# Side-chain swaps in a nanobody against a GCN5-related N-acetyltransferase

The target was a GCN5-related N-acetyltransferase from Bacteroidota.

Target sequence: MIRPITEDDIPQLFELILDLAEDHHQQMWVTSCPENLISAYRNGKFGAIIAIEEGVPIGYLSYTWNFSIWSGEEFMNLDDLYVVPDYRSKGIGEQLMKEAQRQCQLRNVKRMRWEVQTDNYKAIQFYQRLGATMYNKGIFRWTW

Starting nanobody, numbered sequentially along the chain: EVQLVESGGGLVQAGGSLRLSCVASGINANLLSAAWYRQPPGNERDWVATIIGDRTLYADSVKGRFTVSRDNAKNTLYLQMNSLEPEDTATYYCWDKARRIWGQGTLVTVSS

Predicted complex (target, then binder):
Amino acid sequence: MIRPITEDDIPQLFELILDLAEDHHQQMWVTSCPENLISAYRNGKFGAIIAIEEGVPIGYLSYTWNFSIWSGEEFMNLDDLYVVPDYRSKGIGEQLMKEAQRQCQLRNVKRMRWEVQTDNYKAIQFYQRLGATMYNKGIFRWTW
Amino acid sequence: EVQLVESGGGLVQAGGSLRLSCVASGINANLLSAAWYRQPPGNERDWVATIIGDRTLYADSVKGRFTVSRDNAKNTLYLQMNSLEPEDTATYYCWDKARRIWGQGTLVTVSS
């Protein structure tokens, strides 16, 4: 089953966020908690789509709605796309992306953008098969 | 190769308490990432609680009443259930998240 989250899904969404972080050895970078995410969700800060099989969470896609002052239009910024290892290569990633596209259509949004590591050739090929175009940019971070 | 055995279920009056246990046995058995689910009679299996490392997560329906914990030395997952209500009547299942295996379940019946 693939659907947009409700607030009640957020603890299990957080479980999947921890799974993704563990797969990348980035557990220490997850400083949020379900209460943070519930508050952000209520305030419209993010959305997500969850995949559930027999009551168990197996994947998700998270996103934000951004605005381009150049076009004067909203677009979806995809943050995470994750499927647990045992469920990979079963079309779940494509189903999550198609549901995100449906959410865009419901909102009259015509554009999605996201990032990918340039050496992640398998993900790049997957996105290109969906019809997406890759552009290169540098990412800067400035902290204090 | 790894097996999960739940215990501690039974009949309890509303407002009472039970402690469920799930023991993992087998070569390299552990429950570092594990969960409790429950299946009410005639209904689908519902998520109850998850433990991943030091983090615990709870369904809204049990938050504040149930506590999940783990004893790594005994490869045992616990569910402390307090302030039990008739709606908590279900078969409770242990889920090993890493190995994706279920235990056989333990029945909890809460009478009014």

All structures and binding changes here came from a structure prediction model, not from measurements.

## CDR2 and its neighbours

In the variant combining T50W and W95Y, the binder's predicted hold on the target was far weaker. Binder T50, in CDR2, had hydrogen-bonded to target E15, and W95, in CDR3, had rested against target V56. The model could not place the variant with confidence. A bulky indole may not have fitted beside E15, but the two swaps could not be judged separately. The starting design remained the running best.

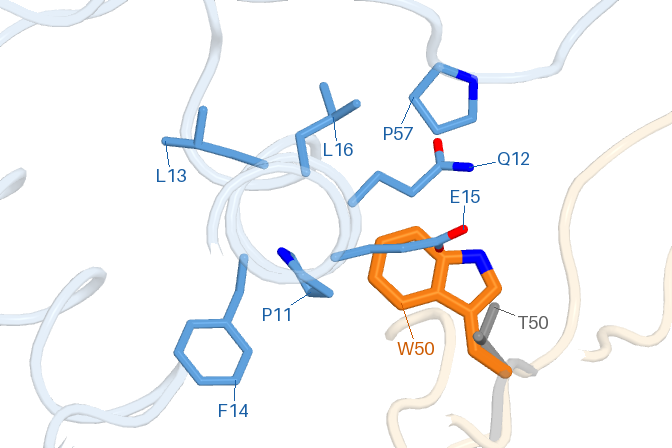
T50W laid onto the earlier design's pose near target P11, Q12 and E15, with the old side chain gray, the new one orange and target residues blue. The close-ups each come from a single predicted structure, whose polar contacts are dashed; the text follows the consensus of the predictions, so the two can differ.

The model suggested that R55W, in CDR2, left affinity higher than before. The arginine had touched target F14 and L18 and hydrogen-bonded to the backbone of target V30 and S32. Tryptophan gave up those bonds, kept F14 and L18, and added target C33 and P34. A broad ring probably suited this largely nonpolar patch better than a flexible, charged chain. This variant became the running best.

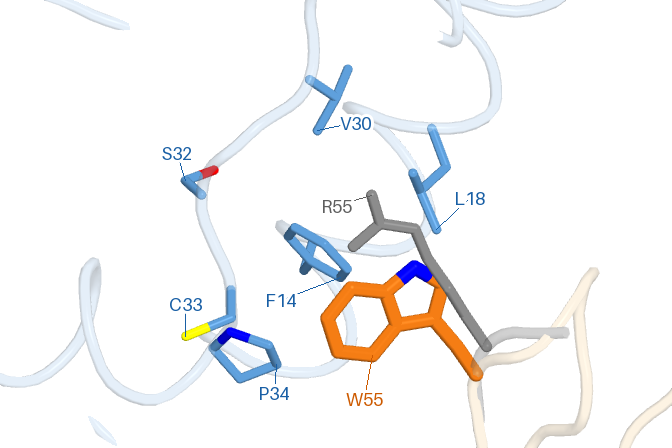
R55W with target F14, L18, V30, S32, C33 and P34.

L57K, also in CDR2, likely made a far poorer binder than the running best. The leucine had lain against target F14 and E15, whereas the lysine variant had no reliable placement. A positive charge near a glutamate can look attractive, but leucine's nonpolar shape may have mattered more here. The swap was dropped.

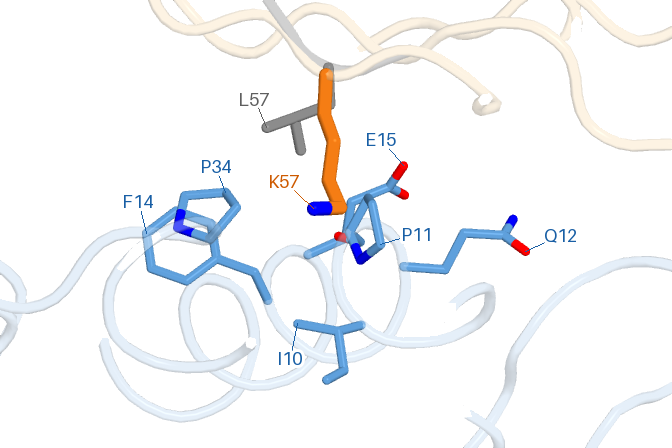
L57K laid onto the earlier design's pose near target P11, F14, E15 and P34.

When T50S and I52R were introduced together into CDR2, predicted binding improved. Serine kept the hydrogen bond to target E15, though with less surface contact than threonine. Arginine preserved isoleucine's contact with target L18 and added salt bridges to target D19 and E22, a sensible match for an acidic helix face.

Elsewhere, binder W47 lost a hydrogen bond to E15, W55 lost touch with L18, and L57 with F14. Neither swap could be credited alone, and both were carried into the running best.

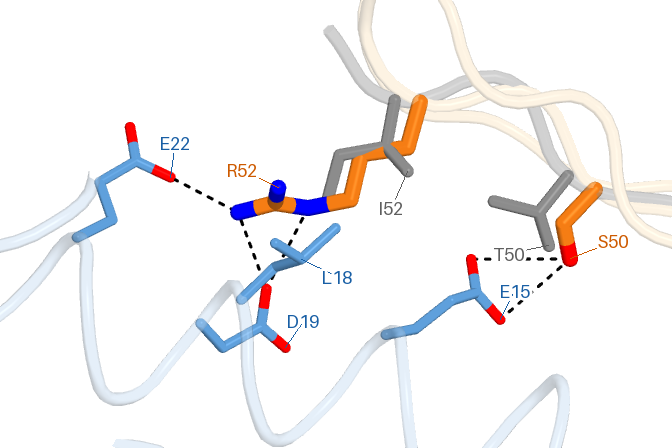
I52R and T50S with target E15, L18, D19 and E22.

## Positions 50, 55 and 57, and CDR3

In the presence of S50Y, predicted binding appeared greatly diminished. Tyrosine leaned against target E15 but did not reproduce serine's hydrogen bond, presumably because its hydroxyl sat much farther from the backbone. Binder Y37 traded its hydrogen bond to target Q12 for one to the backbone of target G55, and binder R52 gained one to the backbone of L18. The interface seemed to have shifted around the ring, and serine stayed.

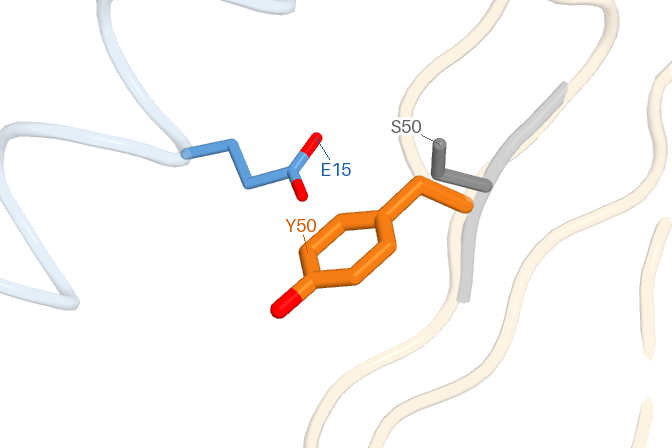
S50Y with target E15.

In the S50R variant, the binder's modelled grip was far weaker. Serine's hydrogen bond to target E15 gave way to a complex the model could not settle on. Arginine could in principle pair with that glutamate, but it was probably too long for the space. It was not kept.

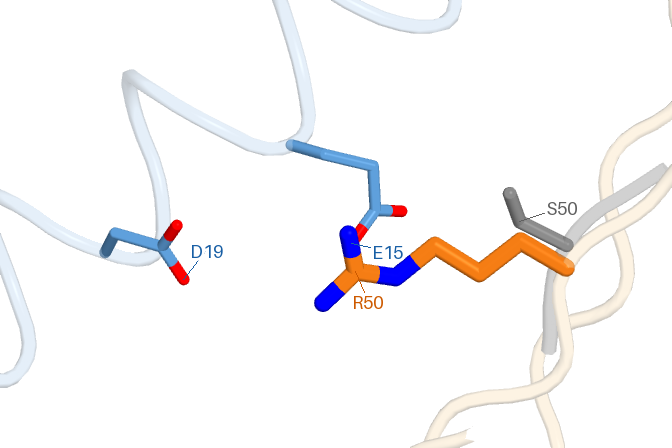
S50R with target E15 and D19.

The model suggested that L57W with R100W left affinity much lower than before. Binder position 57 went from touching target E15 to covering F14, E15, L18 and P34. In CDR3, R100 had lain against target D86 and Y87, while its replacement met V56, I58, V84 and Y87.

Binder W55, however, lost target C33 and P34, so the neighbouring tryptophans may have competed for one patch. Removing a positive charge near D86 could also have hurt. The cause was not isolated, and both swaps were discarded.

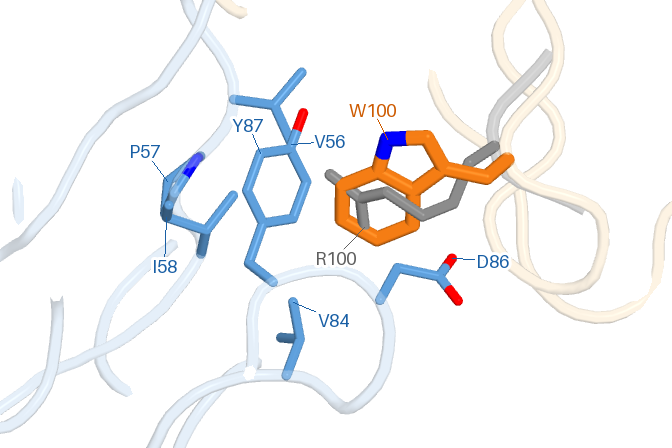
R100W with target V56, I58, V84, D86 and Y87.

Reverting with W55R likely gave a poorer binder than the running best. Tryptophan had covered target F14, C33 and P34, but arginine reached only F14, and binder R100 also lost contact with target Y87. This agreed with the earlier forward swap and again pointed to the value of covering that patch. Tryptophan stayed.

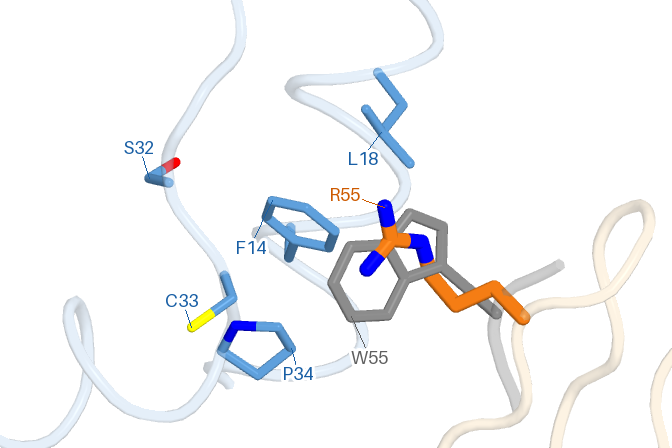
W55R with target F14, L18, C33 and P34.

When S50D was introduced, computed binding was severely weakened. No trustworthy arrangement of the complex emerged. Aspartate is fairly small, but it replaced a hydrogen-bond donor to target E15 with a carboxylate that would be expected to repel it. The running best was unchanged.

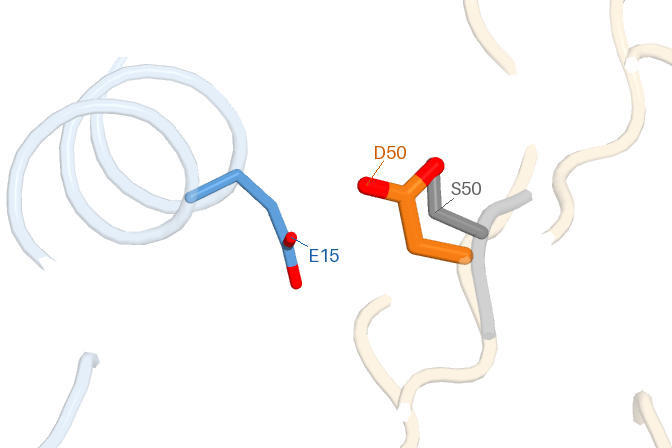
S50D with target E15.

With W55D present, modelled binding appeared diminished. Tryptophan's contacts with target F14, C33 and P34 disappeared, and aspartate made no lasting ones of its own. A short, charged side chain presumably had little to offer this nonpolar surface, and it was dropped.

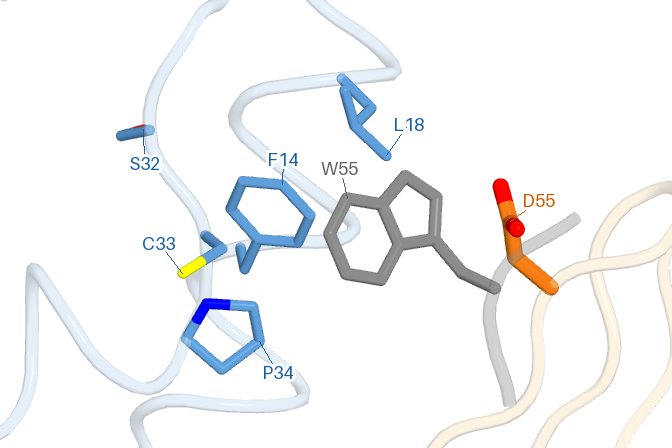
W55D with target F14, L18, C33 and P34.

In the L57H variant, the predicted hold on the target was much weaker. Leucine had rested on target E15, whereas histidine touched target P11 and P34 instead. Binder W55 picked up E15 and lost target C33. The flat, more polar ring may have fitted poorly and unsettled its neighbour, so leucine was retained.

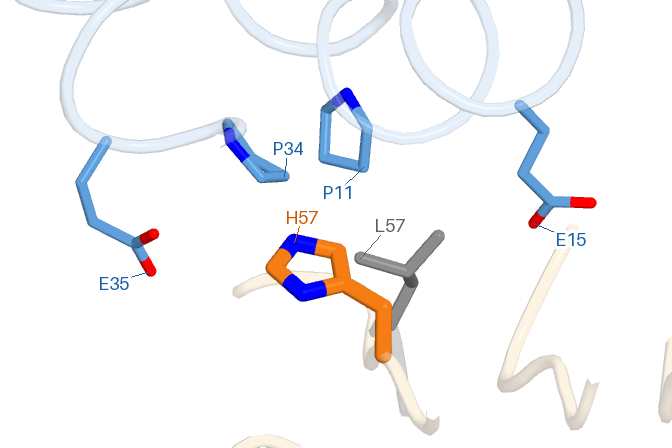
L57H with target P11, E15, P34 and E35.

The model suggested that S50I left affinity far below the running best. Isoleucine had no hydroxyl to offer target E15 and only grazed it. Binder R52 and K97 made new contacts with E15, but W55 lost target C33 and P34, and L57 lost E15. Extra bulk and the missing hydrogen bond probably both counted, and the swap was rejected.

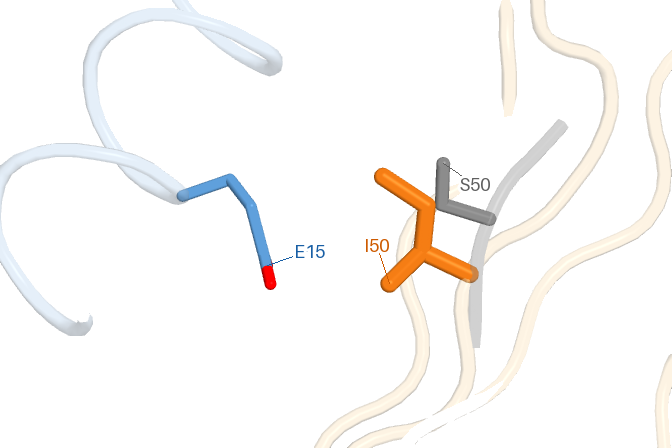
S50I with target E15.

## CDR1 and CDR2 along the target helix

S33K, in the binder's CDR1, likely made a better binder than the running best. The serine had made no consistent contact, while lysine reached target E22 and formed a salt bridge. Binder R52 also gained a hydrogen bond to the backbone of target E15. The long, positive side chain apparently put an idle position to use without sacrificing an existing contact. This variant became the running best.

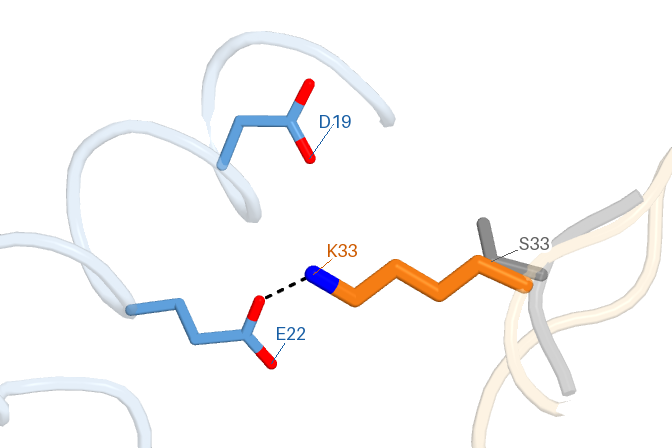
S33K with target D19 and E22.

When L57M and Y58T were introduced into CDR2, predicted binding was sharply weakened. Methionine kept leucine's contacts with target E15 and P34 and added P11. Binder Y58 had only brushed P11, and threonine made no persistent contact. Binder R52 lost its bond to the E15 backbone, and binder D60 came near the like-charged target E7. These modest changes did not clearly explain so large a drop, or which swap caused it. Neither was kept.

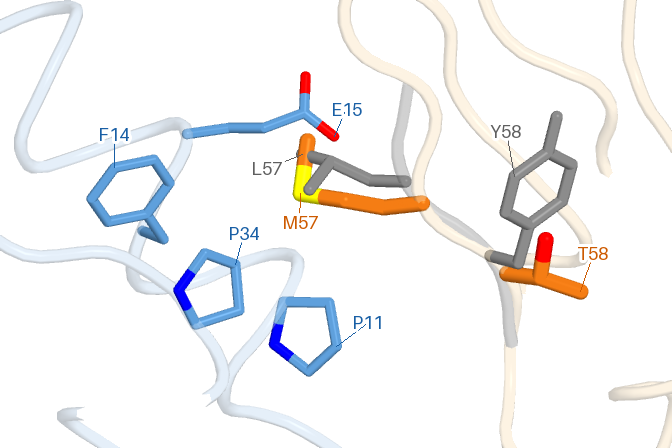
L57M and Y58T with target P11, F14, E15 and P34.

In the presence of R52V, modelled binding appeared essentially unaffected. Arginine had bridged to target D19 and E22, touched L18 and bonded to the E15 backbone, whereas valine simply rested against E15. Binder K97 gained a salt bridge to E15, which, with binder K33 already serving E22, may have compensated. The arginine's salt bridges therefore looked dispensable in this background. With no gain, the running best kept R52.

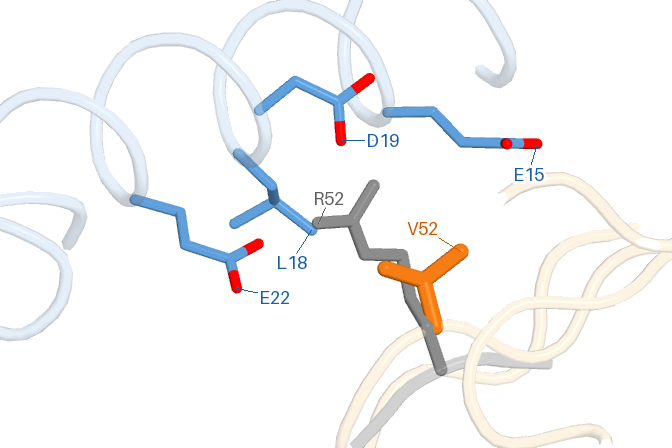
R52V with target E15, L18, D19 and E22.

## The whole interface

The best design overall carried S33K, T50S, I52R and R55W. It was predicted to bind far better than the starting nanobody, with a confidently modelled interface.

Final sequence: EVQLVESGGGLVQAGGSLRLSCVASGINANLLKAAWYRQPPGNERDWVASIRGDWTLYADSVKGRFTVSRDNAKNTLYLQMNSLEPEDTATYYCWDKARRIWGQGTLVTVSS

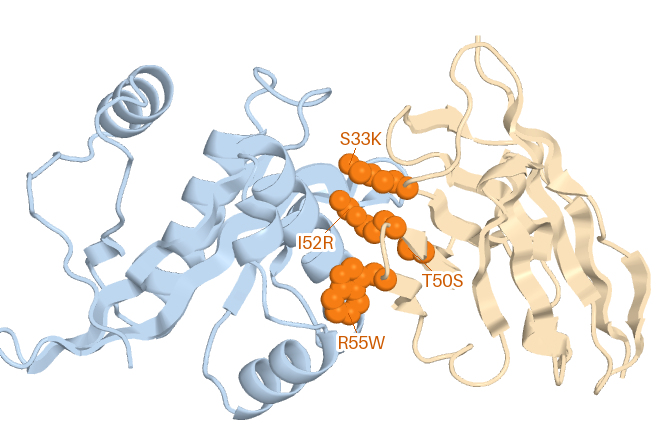
The final complex, with the target pale blue, the binder pale orange and the side chains that differ from the start as orange spheres.

The predictions favored a small hydroxyl side chain at binder position 50, hydrogen-bonded to target E15. Serine and threonine both served, while tyrosine, arginine, aspartate and isoleucine each fared far worse than serine. Position 55 favored tryptophan over arginine or aspartate to cover target F14, L18, C33 and P34. Position 57 did best with leucine against E15 and P34. Lysine and histidine were costly there, as were the paired swaps that included tryptophan or methionine.

Positive charge was favored where it could reach the acidic helix face, most clearly with binder K33 against target E22. Binder R52 also bridged to D19 and E22, and K97 to D19, although valine did about as well at 52.

The remaining contacts came from binder Y37, W95 and W102 around target V56, W47 against P11 and Q12, and R100 against D86 and Y87. None of these was swapped alone, so their individual needs stayed uncertain.

Overall, the predictions favored aromatic cover for the nonpolar patch and a long, positive side chain reaching E22. They argued against bulk or charge at binder position 50, polar replacements at 57, and any assumption that more contacts meant higher predicted affinity.